# Single-residue changes in a minibinder designed against signal peptidase I

The target was signal peptidase I from the Terrabacteria group.

Target sequence: MGNANVDAPQDRGWLLGYFKPPGDIRHSDDVEIKWGVHPRGDRRARWATGEKRTALLVLISGRFRLEFPGRNVVLSRQGDYVVWGPGVDHSWYAEEESVVLTVRWPSIPGYAVTPE

Starting binder sequence: MSFEERFLKPKKELKEIFDQMEDKGEQKFTLYVIPGPDGELDEEKILEANNLEDVYKQIVKILYKGMKKYEEKKQ

A model of the two together, with the target as the first chain:
């Protein structure tokens, strides 16, 4: 298929999703996949609320904290992962320079590819 | 495109990503499952895996179930 380090920068981290052109091998209305590179100290600007998708995040490298109401989950080894359902408020913080793989479903219209 | 074909696409992408990860042999990994208020995920639990192949298989299983459940909601 490809190489995430080569392919993801072309679309600001995205490898699969609805926003890919129709007919593109990476287009999907069902699943979106993102390769996220985070410098140490990077954090979500604010807590995610009202999320209607199920999300899964896998640590590729580094140390990455998922924050939930009343608990935190620190991913510290390559392959550590967390999954959460729709409606779960969350945030995150990169305790070290980290690379994370995020998988969410469905891939829904309205997502914008923006600098983050 | 059939549901199975639509599932195969993200499965292959994940496989290629996992195949590129450094294999450090047997080691323990932890999966945390955080159920939402709607009960889509069954229950909060902590799963263990002994190698990256097992992590991949668990992720693929979770993805399949989630995509299937969403497909059923669209009917």
């Amino acid at each position: 298929m490809g190489n995430a380090n080569v392919d993801a920068p072309q679309d600001r981290g995205w490898l699969l999703g609805y926003f890919k052109p129709p007919g593109d091998i990476r287009h999907s209305d069902d699943v979106e996949i993102k390769w996220g590179v985070h410098p140490r100290g990077d954090r979500r600007a604010r807590w995610a609320t009202g999320e209607k998708r199920t999300a899964l995040l896998v640590l590729i490298s580094g140390r990455f904290r998922l924050e939930f109401p009343g608990r935190n989950v620190v991913l510290s080894r390559q392959g550590d992962y967390v999954v959460w359902g729709p409606g779960v408020d969350h945030s995150w913080y990169a305790e070290e320079e980290s690379v994370v793989l995020t998988v969410r479903w469905p891939s829904i219209p309205g997502y914008a590819v923006t600098p983050e | 495109m059939s549901f199975e074909e639509r599932f195969l696409k993200p499965k292959k992408e994940l496989k290629e990503i996992f195949d590129q990860m450094e294999d450090k042999g047997e080691q323990k990994f932890t999966l945390y499952v955080i159920p939402g208020p709607d009960g889509e995920l069954d229950e909060e639990k902590i799963l263990e895996a002994n190698n990256l192949e097992d992590v991949y298989k668990q992720i693929v299983k979770i993805l399949y179930k989630g995509m299937k459940k969403y497909e059923e909601k669209k009917q």

All structures and outcomes described here were predicted by computation and assessed at the binding interface; none was measured.

## Design 1: R6→N

In the binder's first helix, R6 lay against target D30 and formed a salt bridge with it. With asparagine in its place, the design ranked lower than the starting sequence, which remained the running best. The model could not place this variant with confidence, so its contacts were uncertain. A shorter, neutral side chain presumably gave up the attraction to the aspartate.

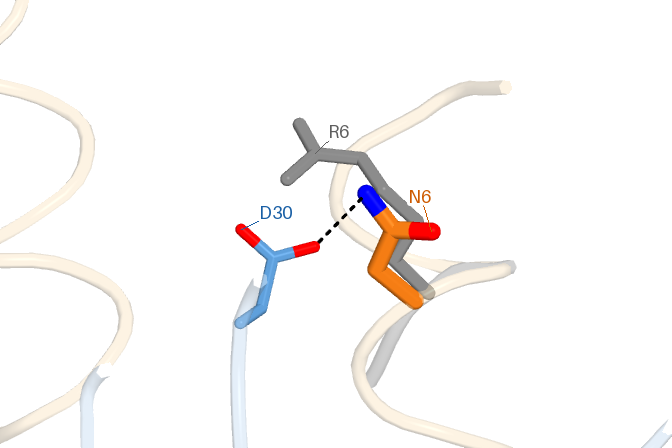
Close-up of R6→N and target D30, with the old side chain in gray, the new one in orange and the target residue in blue. Throughout, dashed lines are the polar contacts of just the one model drawn; the text goes by what most predictions agree on, which may be fewer bonds.

## Design 2: Q27→E

Binder loop residue Q27 only grazed target R77. Changing it to glutamate was predicted to stabilize the complex, and this design became the running best. E27 held no consistent contact with the target in this structure. Elsewhere, binder Y70 reached target Y111, and binder I34 lost touch with target R71. A negative charge near R77 may have helped, although no salt bridge appeared.

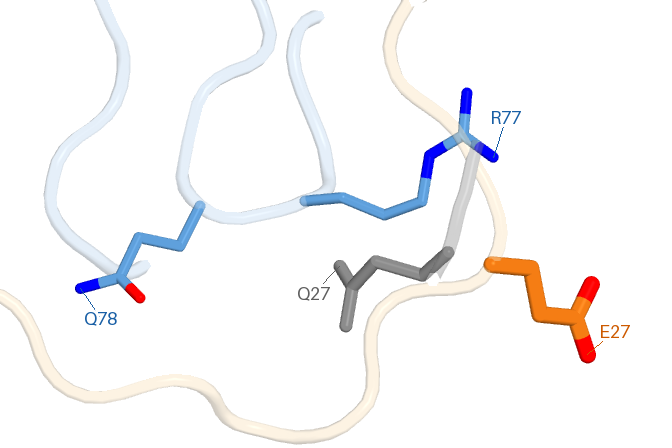
The Q27→E change, shown with target R77 and Q78.

## Design 3: L63→E

L63, in the binder's second helix, rested on target V31 and W105. Glutamate here made the design far less likely to bind, by the model, and was discarded. No reliable arrangement of the complex emerged. The likely cause was the cost of stripping water from a carboxylate to bury it against two nonpolar side chains.

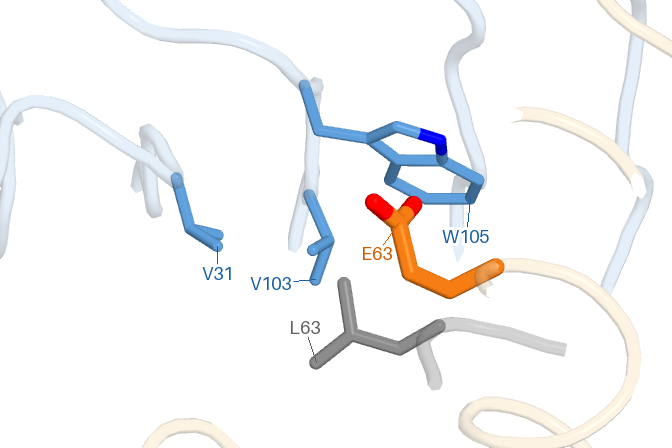
The L63→E variant laid onto the earlier design's pose, with target V31, V103 and W105.

## Design 4: Q58→K

Q58, also in the second helix, was hydrogen-bonded to target Y81. The lysine variant ranked about level with the running best and was not kept. K58 made only glancing contact with the tyrosine, suggesting that the hydrogen bond had contributed little.

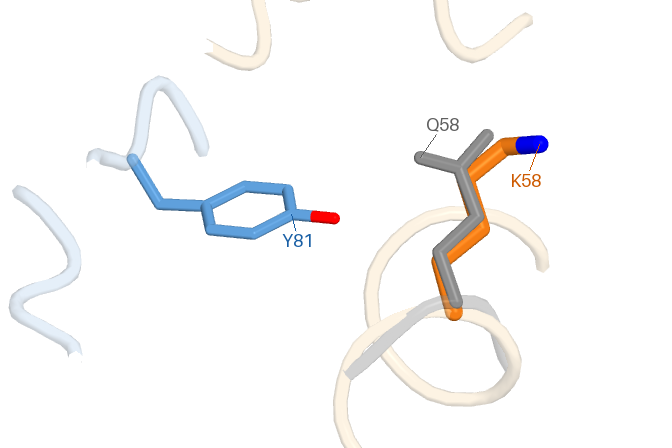
The Q58→K change beside target Y81.

## Design 5: E13→I

In the running best, E13 of the first helix formed a salt bridge with target R26 and leaned on target I33. Predicted binding was stronger with isoleucine, and the change was carried forward alongside Q27→E.

I13 contacted target L16 and I33. Binder K9, P10 and I62 gained contacts with target I25, L16 and Y81, respectively, while binder M21, F29 and T30 lost theirs with target I60, Q78 and D80. Covering the nonpolar patch at L16 and I33 was probably worth more than the salt bridge.

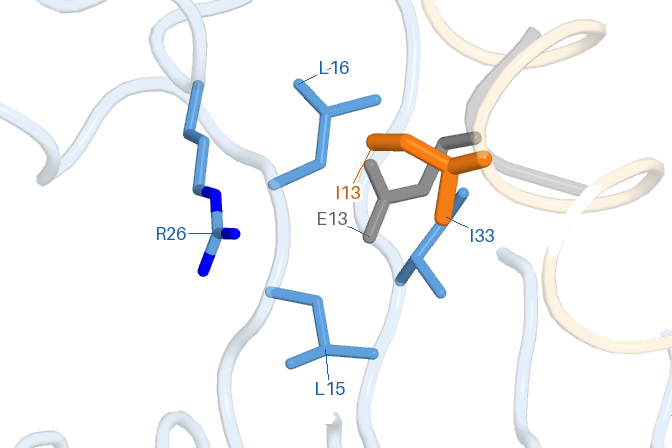
The E13→I change among target L15, L16, R26 and I33.

## Design 6: I46→K

I46, in the binder's second strand, had no persistent contact with the target. The design with lysine there ranked far higher, making Q27→E + E13→I + I46→K the running best.

K46 had no persistent contact either. However, T30 in the binder's first strand now paired its backbone with that of target Y81, and also touched and hydrogen-bonded to target D80. Binder K9 lost contact with target L16 and I25, as did binder L14 with target I33. The benefit may have come from longer strand pairing, but the contacts did not explain how lysine produced it.

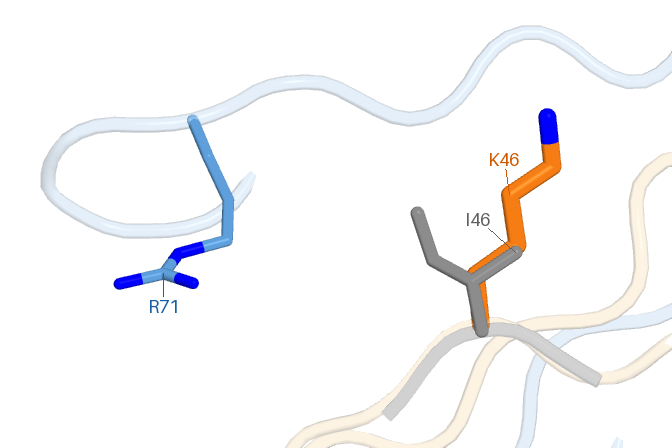
The I46→K change, shown with target R71.

## Design 7: F29→Y

Binder loop residue F29 lay against target R77 and G79. Tyrosine, which adds a hydroxyl to the ring, weakened predicted binding, so phenylalanine stayed. Y29 touched the same two residues, but neighboring T30 lost its hydrogen bonds to target D80 and Y81 and its packing against D80. Accommodating the hydroxyl may have shifted the start of the binder strand.

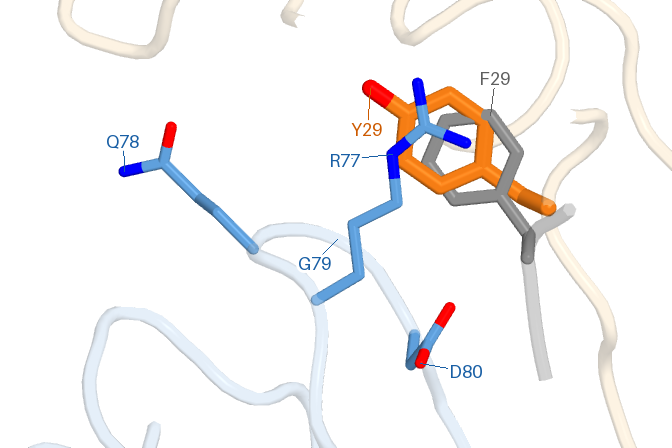
The F29→Y change with target R77, Q78, G79 and D80.

## Design 8: E44→M

E44, in a binder loop, ran alongside target R71 and formed a salt bridge with it. The change to methionine was predicted to destabilize the complex and was dropped. M44 still touched the arginine but could not pair with its charge, which probably accounted for the decline. Among other shifts, binder L31 lost its packing against target D80, and binder Q58 its packing against target Y81.

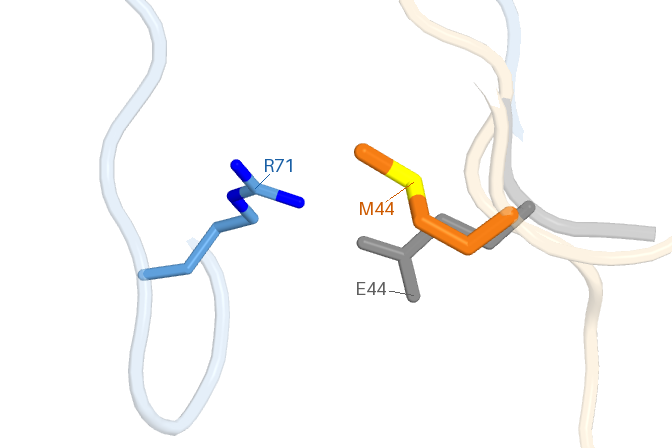
The E44→M change beside target R71.

## Design 9: M21→T

M21, in the loop after the binder's first helix, contacted target Q78. With threonine, the design ranked lower than the running best and was set aside. T21 only brushed target I60 and Q78. The backbone of binder K24 gained a hydrogen bond to Q78, but binder F29 came away from target R77, and binder T30 and L31 lost packing against target D80. The short, branched side chain probably lacked the reach to hold this region in place.

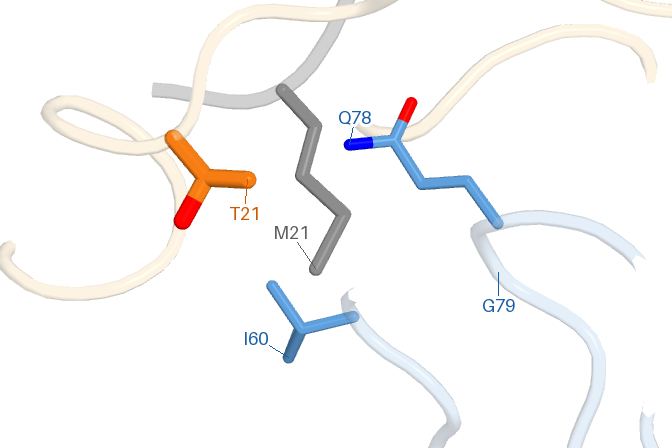
The M21→T change with target I60, Q78 and G79.

## Design 10: P10→V

P10, in the binder's first helix, sat against target L16 and V31. Predicted binding was much weaker with valine, and proline was retained. V10 kept only the V31 contact. Binder M21 gained target I60, but binder I17 lost target W35, and binder T30 and L31 lost packing against target D80. Proline often bends a helix, and here it may have set a shape that suited the target surface.

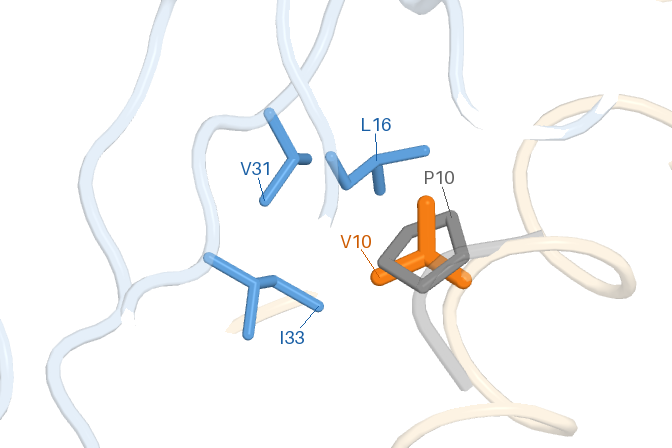
The P10→V change with target L16, V31 and I33.

## Design 11: Y70→M

Near the end of the binder's second helix, Y70 rested on target P106. Methionine left predicted binding essentially unchanged and was not adopted. M70 touched both target W105 and P106, and binder E71 no longer sat near the like charge of target D30. A flexible nonpolar side chain apparently served about as well as the aromatic ring.

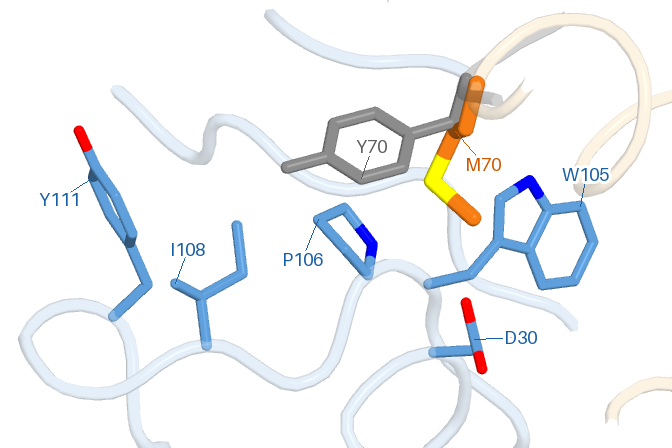
The Y70→M change with target D30, W105, P106, I108 and Y111.

## Design 12: V55→A

V55, in the binder's second helix, contacted target Y81. The alanine variant ranked far lower, leaving the running best as it was. A55 still touched Y81, but packing was lost between binder Q58 and that ring, and between binder T30 and L31 and target D80. Binder M21 and F29 gained target I60 and Q78, respectively. Valine's extra bulk probably supported the fit around Y81.

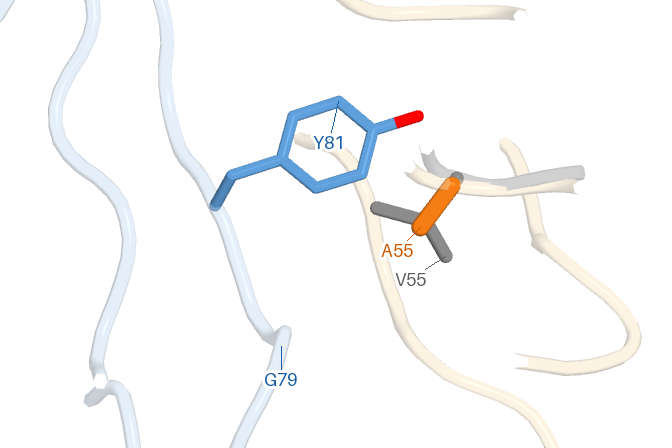
The V55→A change with target G79 and Y81.

## Design 13: L41→S

From a binder loop, L41 reached target V83, W84 and G85. Serine was predicted to destabilize the complex greatly and was not carried forward. S41 made no lasting contact with the target, and binder T30 lost its links to target D80 and Y81, although the backbone of binder K28 gained a hydrogen bond to target R77. Leucine likely provided a hydrophobic anchor beside the paired strands that a small polar residue could not replace.

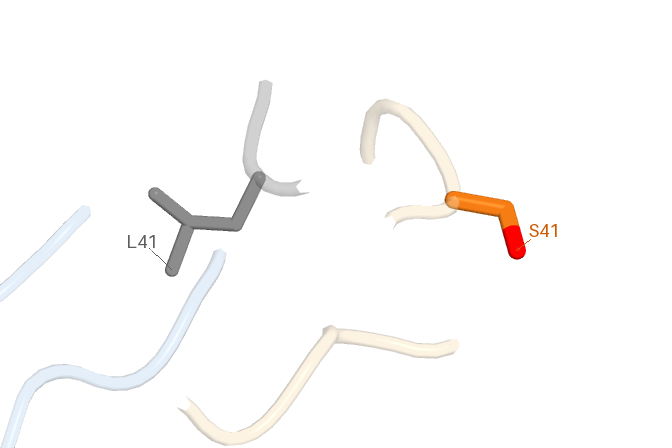
The L41→S change, with the old binder laid onto the new pose.

## Design 14: V55→S

Binder V55, the helical residue lying against target Y81, was next changed to serine. By the model, this design was far less likely to bind than the running best, and valine stayed. S55 hydrogen-bonded to the backbone of target G79 instead of resting on Y81. Binder T30 lost its backbone pairing with Y81, and it and binder L31 lost packing against target D80. Together with the alanine result, this suggested a need for nonpolar bulk that a new hydrogen bond did not meet.

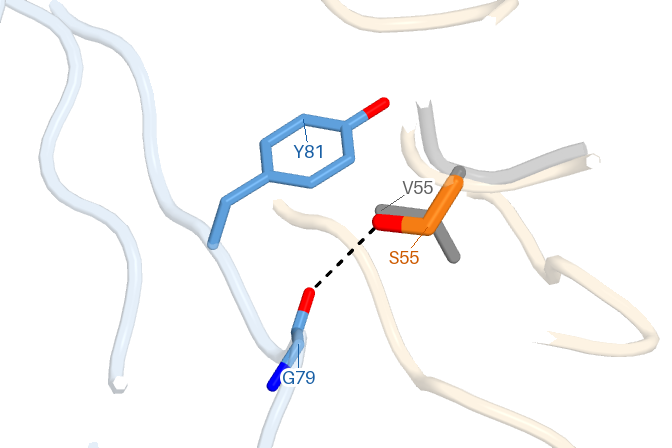
The V55→S change with target G79 and Y81.

## Design 15: E44→N

Binder loop residue E44, the salt-bridge partner of target R71, was replaced by asparagine. Predicted binding was far weaker, and the change was discarded. N44 did not consistently reach the target. Some contacts formed along the first helix, while packing against target R77 and D80 was lost. Methionine had given up the charge pair, whereas asparagine also gave up the packing against R71 and fared worse, so both charge and length probably mattered.

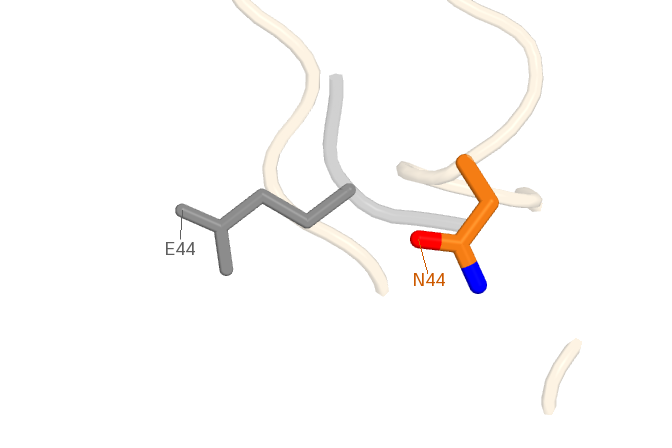
The E44→N change, with the old binder laid onto the new pose.

## Design 16: Q20→M

In the running best, Q20 of the first helix had no regular partner on the target. The methionine variant ranked about the same and was not kept. M20 found no regular partner either. Binder K12 and E16 gained contacts with target M1, and binder D23 formed a salt bridge with target R77, but these apparently added little.

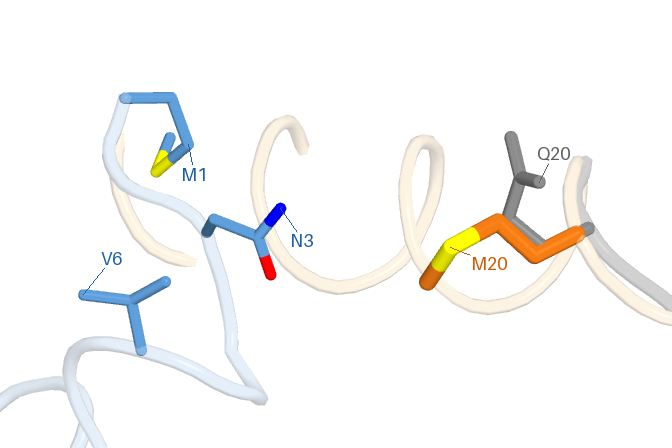
The Q20→M change with target M1, N3 and V6.

## Design 17: L14→F

L14, in the binder's first helix, lay just within reach of target L101 and V103. With phenylalanine, the design was about as likely to bind, by the model, and the running best stood. F14 made fuller contact with both residues, and binder D23 and G25 gained polar contacts with target R77. However, binder F29 lost target G79 and binder I62 lost target L56, so the gains and losses may have canceled.

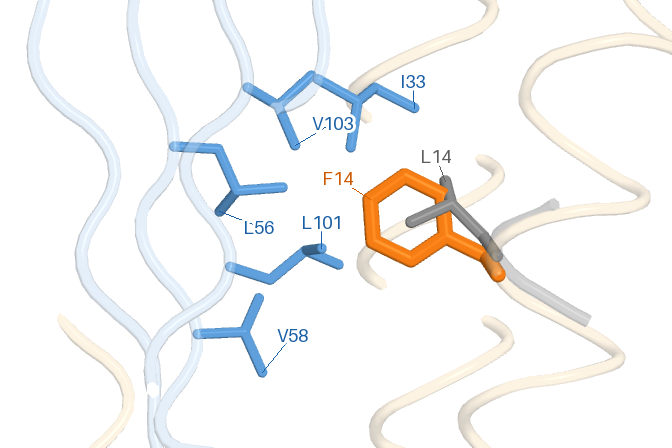
The L14→F change with target I33, L56, V58, L101 and V103.

## E13→I + Q27→E + I46→K

The best design overall was design 6, which combined these three changes. It ranked far higher than the starting binder, and its interface was predicted with confidence. In its structure, binder E27 lay against target R77 and made a backbone hydrogen bond to it.

Final binder sequence: MSFEERFLKPKKILKEIFDQMEDKGEEKFTLYVIPGPDGELDEEKKLEANNLEDVYKQIVKILYKGMKKYEEKKQ

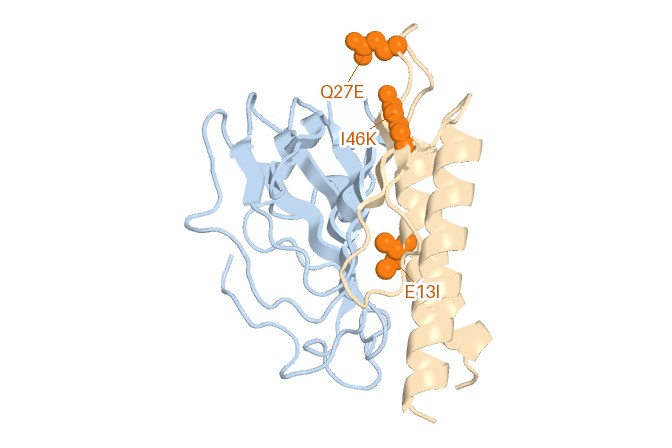
The whole final complex, with the target in pale blue, the binder in pale orange and the side chains that differ from the start as orange spheres.

## What the predictions favored against this target

The predictions favored a binder strand paired with the target's backbone, joining binder T30, Y32 and I34 to target Y81, V83 and G85. The end of this pairing near target D80 appeared sensitive. It gained contacts with I46→K, the largest improvement, and every later design that ranked lower lost some contact with D80. Lysine was thus preferred at binder position 46, though its effect seemed indirect.

Around the strand, the model favored nonpolar side chains large enough to cover the target's hydrophobic patches: binder L41 on target V83 and W84, binder V55 on target Y81, binder L63 on target V31 and W105, and binder I13 on target L16 and I33. It also preferred proline to valine at binder position 10, methionine to threonine at 21, and phenylalanine to tyrosine at 29. Long, oppositely charged partners were favored at two sites, with binder R6 facing target D30 and binder E44 facing target R71. Glutamate at binder position 27, near target R77, also ranked higher than glutamine.

The predictions argued against placing a negative charge at binder position 63, shrinking the side chains at 41 or 55, and neutralizing those at 6 or 44. Binder positions 14, 20, 58 and 70 each tolerated the one alternative tried, without a predicted gain.